# A minibinder on the loops of a bacterial peptidase C39 domain

The binder covers a surface made mostly of loops, bordered by strand residues and a small stretch of helix. This patch offers lysine and arginine side chains, a few acidic and aromatic groups, and exposed backbone. It belongs to a bacterial peptidase C39 domain-containing protein, and its partner is a helical minibinder of 82 residues. All structures and effects described here come from computed models and their comparison, not from measurement.

Target sequence: MEPVIQEEPTGCGIAASAALAGVSYAEAKQKANALGIYAADTTLWSETEHVRTLLREFGITVSPKETPFKAWESLPDKALLAIKWHTEQGKPFWHWVVFIREHGEAKVLDSKKALKFNTRRDFGRMKPKWYIEVSN

Starting binder: QIILDEDLVRRYIRNGQLDKAYDLLEEYGQSRFGGNKELEKRYVALWYELAEAYFAAKQYDKALDAVDDDDDYLIYLRAKKQ

Modelled complex:
Amino acid sequence: MEPVIQEEPTGCGIAASAALAGVSYAEAKQKANALGIYAADTTLWSETEHVRTLLREFGITVSPKETPFKAWESLPDKALLAIKWHTEQGKPFWHWVVFIREHGEAKVLDSKKALKFNTRRDFGRMKPKWYIEVSN
Amino acid sequence: QIILDEDLVRRYIRNGQLDKAYDLLEEYGQSRFGGNKELEKRYVALWYELAEAYFAAKQYDKALDAVDDDDDYLIYLRAKKQ
């Protein structure tokens, strides 16, 4: 599975969905926008339902709940992670990334455009708050 | 195989070559350090050293990028900016 680089400042949820679906950012954005999901709509980024809705449109099943992060070793083989989780004026915000374990190798797919490497293995720098299990 | 060279990173920081230290640390981040948790902690500590150097150079956005996902250290850096 390859990372998808976000093409909008607040497009990490769309990009994470694109990576999971194996489609381009543009294709994921087109489906998202058709569902009323826009990267520029900051009211969406304090909730998880928009990513679940987009993934369902791609036929991808995700857990209905956010599970607290405990350890990298205990993650399911495919998950959405909330990193950089914080509050602004009482509302939660985070950055969406994809955790994938393939052939015993764990990695994080991070859509941030400024990164030199969008496939990350620097697990000690990331402090996920919670995860959503992604089913095959 | 990528092997962490702490002395090279610190030399770049000491010489003011902060962007070179940044790029090198990003490249090292491709390694799992063979599951060595102590080596991983030392790798993360170098990012904090770089963040302090960026802050001293008044490159605040890069200092925040270097600490990435550490809320307590982000709060510390923002308070120190004042």
């Amino acid at each position: 599975m390859e990372p998808v680089i976000q093409e909008e400042p607040t497009g990490c949820g769309i990009a994470a969905s694109a990576a999971l679906a194996g489609v381009s950012y543009a294709e994921a954005k087109q489906k998202a926008n058709a569902l009323g999901i826009y990267a520029a709509d900051t009211t969406l980024w304090s909730e998880t339902e928009h990513v679940r809705t987009l993934l369902r449109e791609f036929g991808i099943t995700v857990s209905p709940k956010e599970t607290p992060f405990k350890a990298w070793e205990s993650l399911p083989d495919k998950a959405l992670l909330a990193i950089k989780w914080h509050t602004e004026q009482g509302k939660p915000f985070w950055h969406w990334v994809v955790f994938i374990r393939e052939h015993g190798e764990a990695k994080v797919l991070d859509s941030k455009k400024a990164l030199k490497f969008n496939t990350r293995r620097d697990f000690g720098r990331m402090k996920p708050k919670w995860y959503i299990e992604v089913s095959n | 195989q990528i092997i962490l060279d702490e002395d090279l990173v610190r030399r770049y920081i000491r010489n003011g070559q902060l962007d070179k230290a940044y790029d090198l640390l990003e490249e090292y981040g491709q390694s799992r350090f063979g599951g060595n948790k102590e080596l991983e902690k030392r790798y993360v500590a170098l990012w904090y050293e770089l963040a302090e150097a960026y802050f001293a150079a008044k490159q605040y956005d890069k200092a925040l990028d270097a600490v990435d996902d550490d809320d307590d250290y982000l709060i510390y850096l923002r308070a120190k900016k004042q």

Each trial makes one edit to the parent, meaning the best binder so far, and is judged against it.

## Helix 2 and the acidic loop

Trial 1 makes p.Gln30Trp in helix 2, and predicted affinity falls sharply. In the parent, Gln30 lies against target Phe117 and hydrogen-bonds to the backbone of target Thr119. The variant cannot be placed reliably on the target. Probably the bulky indole cannot reproduce the fit of the slender amide.

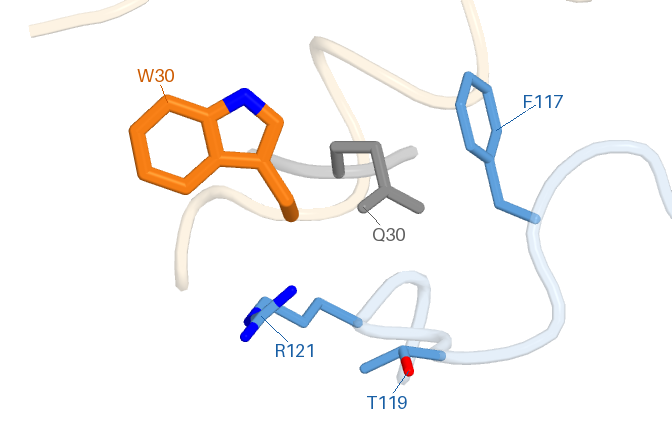
The p.Gln30Trp site with target Phe117, Thr119 and Arg121; in close-ups the old side chain is gray, the new one orange and target residues blue. The close-ups each come from a single predicted structure, whose polar contacts are dashed; the text follows the consensus of the predictions, so the two can differ.

Trial 2, p.Asp68Trp in the acidic loop after helix 4, is predicted to weaken binding. Binder Asp68 forms salt bridges with target Lys84 and Arg120 and rests against target Arg125. No dependable arrangement emerges for the variant, but the loss of a carboxylate among these basic groups is a likely cause.

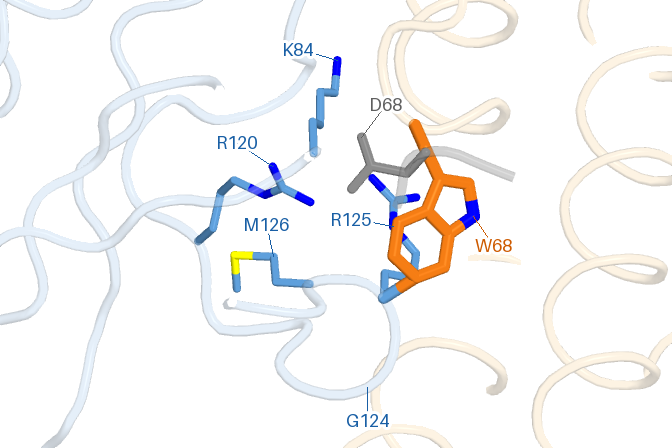
The p.Asp68Trp site with target Lys84, Arg120, Gly124, Arg125 and Met126.

## Helix 3 and the flanking helices

In trial 3, p.Glu40Asp shortens an acid in helix 3, and predicted affinity rises. Binder Glu40 lies against target Gly124 and hydrogen-bonds to its backbone, whereas Asp40 only grazes it. Binder Asp69 also loses contact with target Ile83. These losses do not explain the gain. The edit is carried forward.

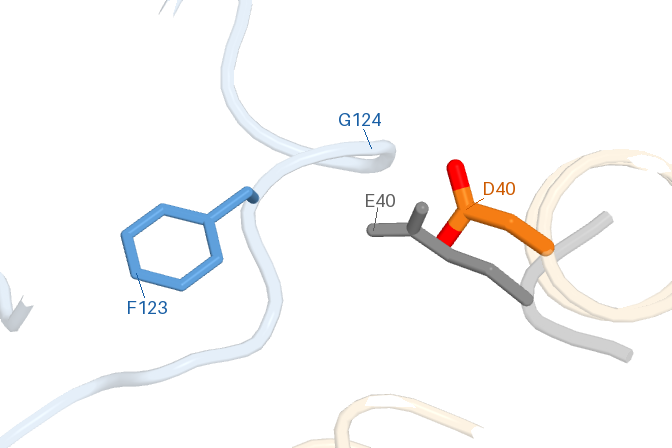
The p.Glu40Asp site with target Phe123 and Gly124.

Trial 4 places p.Asp71Pro at the start of helix 5 and leaves predicted affinity essentially unchanged. Binder Asp71 has no consistent partner, and the proline merely brushes target Trp85 and His86. The binder shifts, bringing its Glu26 against target Phe117 and its Asp69 into a salt bridge with target Lys84, to no net benefit. The parent keeps Asp71.

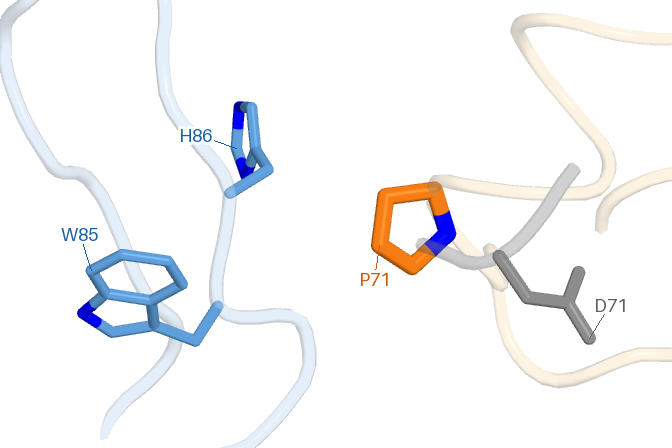
The p.Asp71Pro site with target Trp85 and His86, the old binder superimposed on the new pose.

With p.Val44Leu in helix 3, trial 5 lowers predicted affinity. Binder Val44 sits against target Gly124, while the longer leucine meets target Arg125 instead. Contacts appear elsewhere, but binder Tyr43 loses its hold on target Asp122. Extra hydrocarbon may fit poorly against this polar loop.

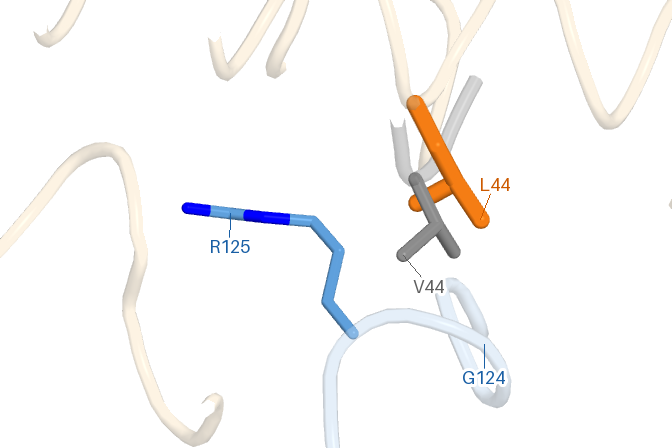
The p.Val44Leu site with target Gly124 and Arg125.

Trial 6, p.Glu27Gln in helix 2, is predicted to weaken binding. Binder Glu27 makes a salt bridge with target Lys116 and leans on target Phe117, whereas glutamine keeps only a glancing contact with the ring. Since the side chains are nearly equal in size, the missing charge is the likely cause.

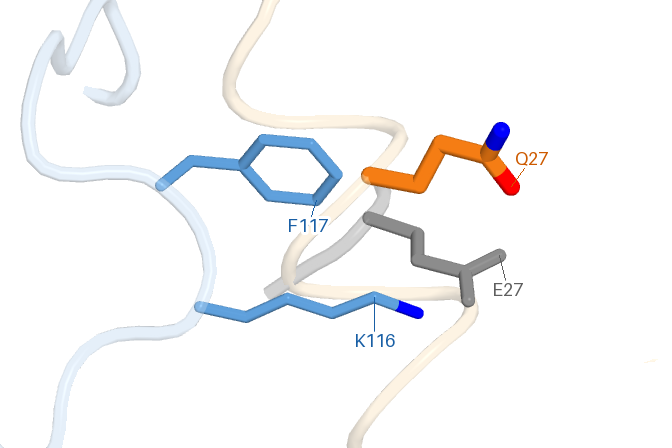
The p.Glu27Gln site with target Lys116 and Phe117.

Trial 7 makes p.Val44Glu, and predicted affinity rises. Like valine, the glutamate rests on target Gly124, so the new contacts lie elsewhere. Binder Asp40 meets target Phe123, and binder Asp65 and Asp69 gain salt bridges with target Arg125 and Lys84, respectively. Set beside the leucine result, this suggests that a longer side chain helps when its charge complements the basic loop. Glu44 joins the parent.

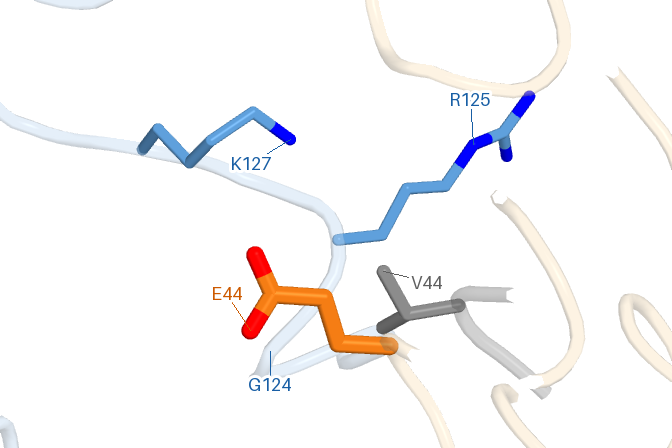
The p.Val44Glu site with target Gly124, Arg125 and Lys127.

Trial 8 applies p.Asp71Pro to the parent bearing Asp40 and Glu44, where it is predicted to strengthen binding. The aspartate has no lasting contact, but the proline settles against target Lys84 and His86. Binder Arg32 gains a backbone hydrogen bond to target Arg121, and binder Tyr43 reaches target Phe123. Proline suits the first turn of a helix and offers a compact nonpolar surface, although the contrast with trial 4 suggests that its value depends on Glu44. Pro71 is retained.

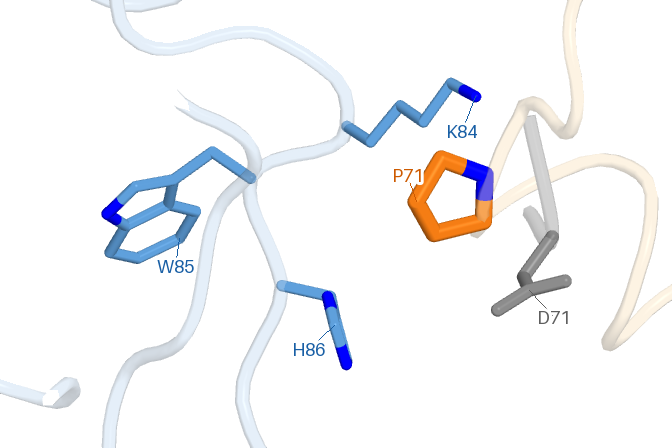
The p.Asp71Pro site with target Lys84, Trp85 and His86.

## Along the target's arginine-rich loop

In trial 9, p.Arg32Asn alters the loop after helix 2, and predicted affinity falls steeply. Binder Arg32 hydrogen-bonds through its own backbone to target Arg121 and also bonds to the backbone of target Phe123. Asparagine only skims target Glu105, Ala106 and Phe123, and neighbouring binder Phe33 loses its backbone pairing with target Ala106. The long arginine appears to help hold this binder loop in register.

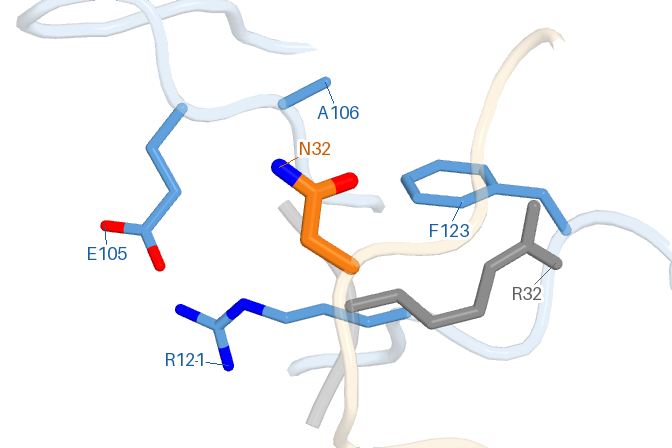
The p.Arg32Asn site with target Glu105, Ala106, Arg121 and Phe123.

Trial 10, p.Asp68Glu in the acidic loop, is predicted to weaken binding. In this parent, Asp68 pairs with target Arg120 and lies against target Arg125. Glutamate keeps these contacts, adds a salt bridge to that same Arg125 and touches target Lys84. However, binder Glu26 leaves target Phe117, and binder Lys37 loses its backbone hydrogen bond to target Glu73. The extra methylene may be accommodated at the expense of distant contacts.

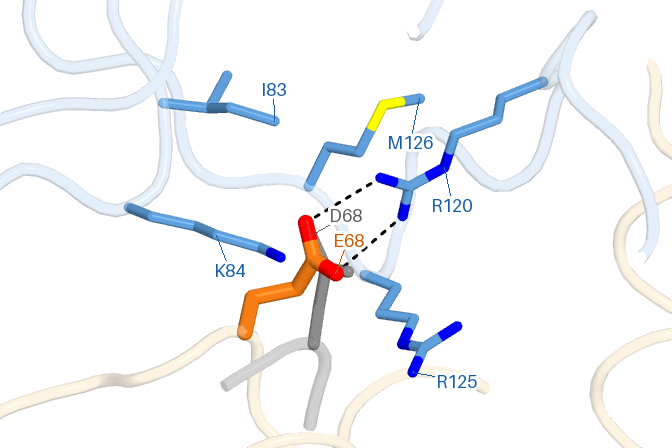
The p.Asp68Glu site with target Ile83, Lys84, Arg120, Arg125 and Met126.

Trial 11 introduces p.Tyr22Lys in helix 2, with a large fall in predicted affinity. Binder Tyr22 hydrogen-bonds to target Arg125, whereas lysine finds no regular partner. Binder Asp23 replaces Glu26 in the salt bridge to target Lys116, and binder Arg32 loses its hydrogen bonds. A cation is plausibly a poor substitute for a hydroxyl beside an arginine.

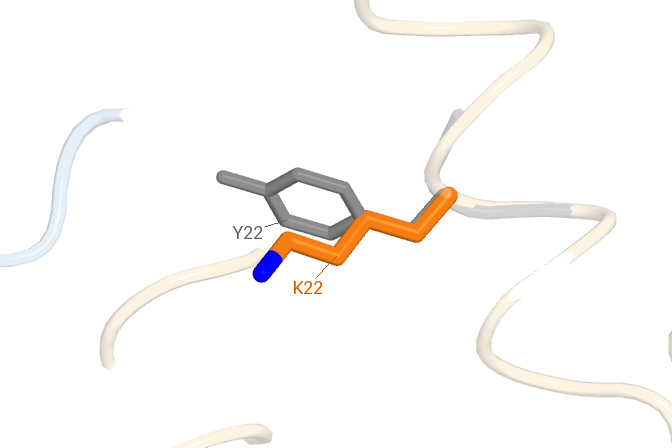
The p.Tyr22Lys site, the old binder superimposed on the new pose, with no target residue near enough to draw.

After p.Asp65Glu in helix 4, the edit of trial 12, predicted affinity stays about level. Both acids hydrogen-bond through their backbone to target Arg125, but only aspartate also forms a salt bridge with it. That bridge therefore seems to contribute little on its own. Asp65 stays.

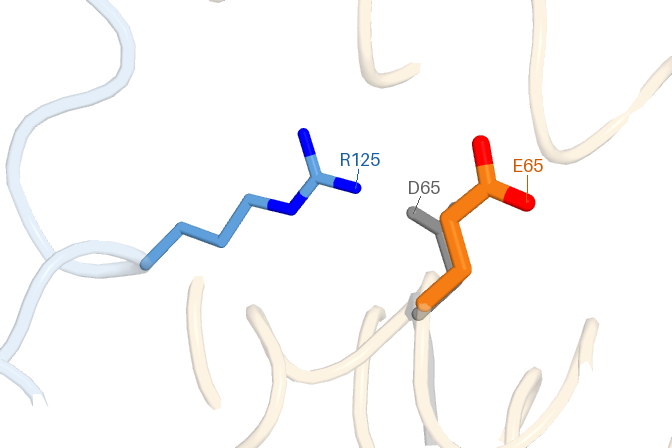
The p.Asp65Glu site with target Arg125.

Trial 13, p.Gly29Glu in helix 2, is predicted to strengthen binding. Glycine scarcely reaches target Arg121 and Asp122. Glutamate lies along target Asp122 and hydrogen-bonds to the backbone of target Phe123, Gly124 and Arg125. A carboxylate is well suited to accepting bonds from consecutive backbone amides, which probably outweighs the contacts lost by binder Arg32, Asp40 and Tyr43. Glu29 is carried forward.

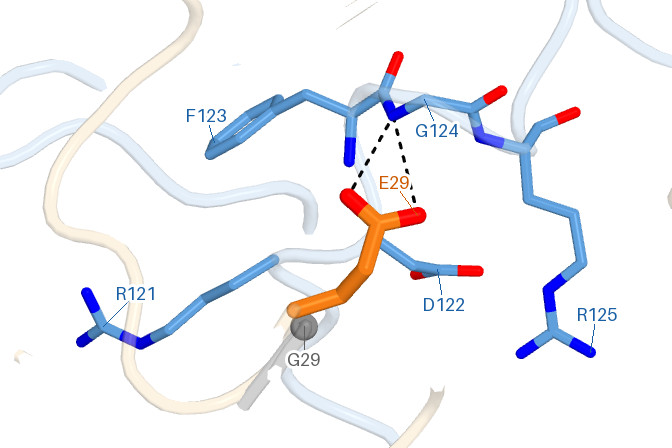
The p.Gly29Glu site with target Arg121, Asp122, Phe123, Gly124 and Arg125.

## The contact face of helix 3

Trial 14 makes p.Trp47Asp, and predicted affinity falls far below the parent's. Binder Trp47 lies against target Arg125, and the variant yields no trustworthy model of the complex. Although aspartate could in principle pair with arginine, its charge apparently cannot replace the broad surface of the indole.

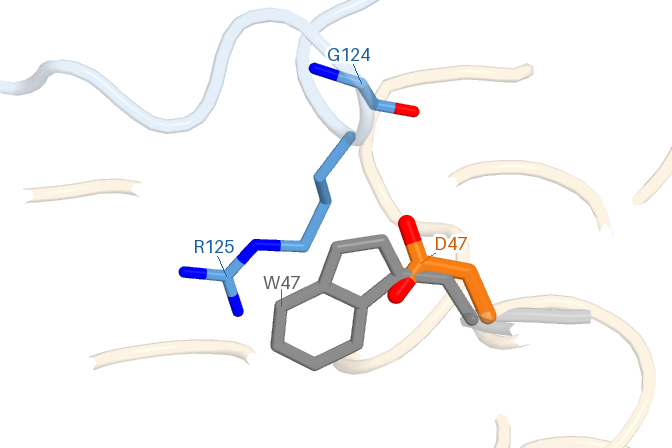
The p.Trp47Asp site with target Gly124 and Arg125, the variant superimposed on the earlier design's pose.

Trial 15, p.Trp47Leu, is predicted to weaken binding greatly. Leucine still touches target Arg125, but the binder shifts. Its Glu29 loses the bond to that arginine's backbone, and its Gln30 lets go of target Phe117 and Thr119. Together, the aspartate and leucine results suggest a need for a large, flat aromatic group beside the arginine.

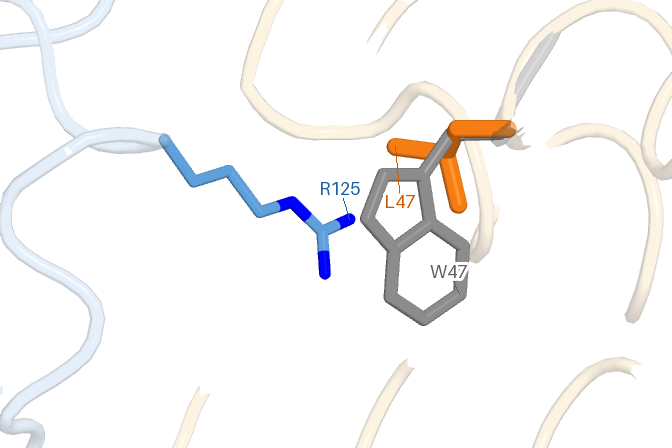
The p.Trp47Leu site with target Arg125, the old binder superimposed on the new pose.

In trial 16, p.Tyr48Phe makes no appreciable difference to predicted affinity. Binder Tyr48 rests against target Lys127, while phenylalanine has no persistent contact. Binder Asp70 gains a salt bridge with the same lysine, which may compensate. The parent keeps its tyrosine.

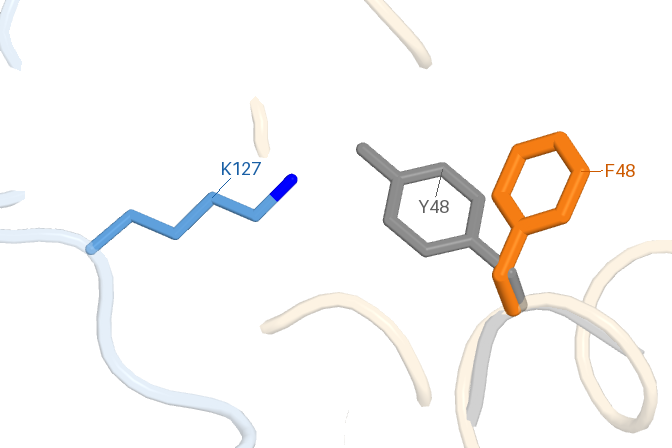
The p.Tyr48Phe site with target Lys127.

Trial 17 introduces p.Asp40Met, and predicted affinity drops sharply. Binder Asp40 touches target Phe123 and sits near the like charge of target Glu73. Methionine removes that apparent repulsion and contacts target Trp72 as well as Phe123. Yet binder Glu26, Glu29 and Gln30 lose polar bonds to target Lys116, Arg125 and Thr119, respectively. The added local packing seems to come at a cost to helix 2.

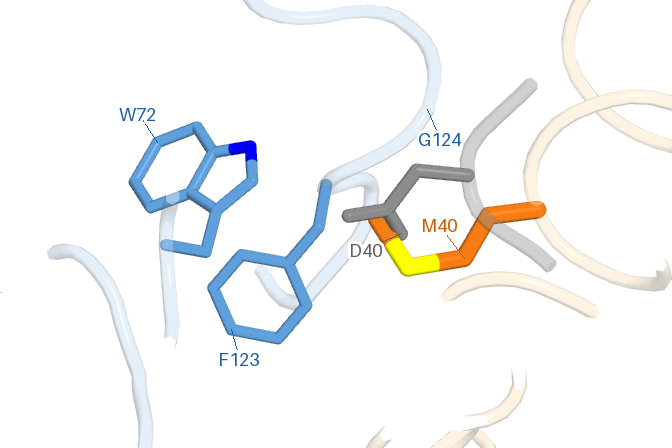
The p.Asp40Met site with target Trp72, Phe123 and Gly124.

Trial 18, p.Asp40Ile, is predicted to weaken binding severely. Isoleucine gives up the contact with target Phe123 and finds no stable alternative. The binder moves, and despite new contacts around target Lys116, its Tyr22 and Glu29 lose hydrogen bonds to target Arg125 and Phe123, respectively. With glutamate, methionine and isoleucine all behind aspartate, a short polar side chain appears to seat the binder best.

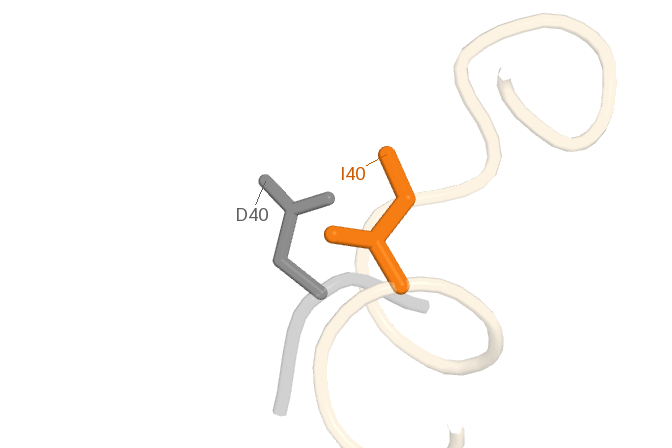
The p.Asp40Ile site, the old binder superimposed on the new pose, with no target residue near enough to draw.

## The interface as a whole

The best design is that of trial 13, which combines p.Gly29Glu, p.Glu40Asp, p.Val44Glu and p.Asp71Pro. Its interface is modelled with confidence, and its predicted affinity is far above that of the starting binder.

Final binder: QIILDEDLVRRYIRNGQLDKAYDLLEEYEQSRFGGNKELDKRYEALWYELAEAYFAAKQYDKALDAVDDDPDYLIYLRAKKQ

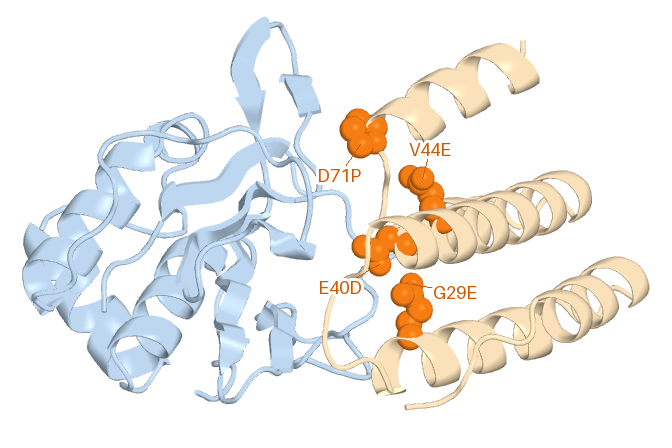
The whole final complex, with the target pale blue, the binder pale orange and side chains that differ from the start as orange spheres.

The predictions favor a binder that surrounds target Arg125 and engages the backbone leading up to it. Binder Trp47 supplies an aromatic face, Tyr22 a hydrogen-bonding hydroxyl, and Glu29 a carboxylate for the backbone. Binder Gln30 and Arg32 extend the hydrogen bonding along this loop, while the short acid Asp68 pairs with target Lys84 and Arg120.

Around this core, the models prefer aspartate at binder position 40 and glutamate at 44, which in the final complex forms a salt bridge with target Lys127. With that glutamate present, they also prefer proline at binder position 71, against target His86. Binder Glu27 is best left charged, whereas positions 48 and 65 tolerate the conservative edits tried.

The predictions disfavor tryptophan at binder positions 30 and 68, a longer acid at 68, lysine at 22, smaller side chains at 32 and 47, and added hydrophobic bulk at 40 and 44. Extra contacts at the edited residue are an unreliable guide on this surface, since they can coincide with the loss of polar bonds elsewhere in the interface.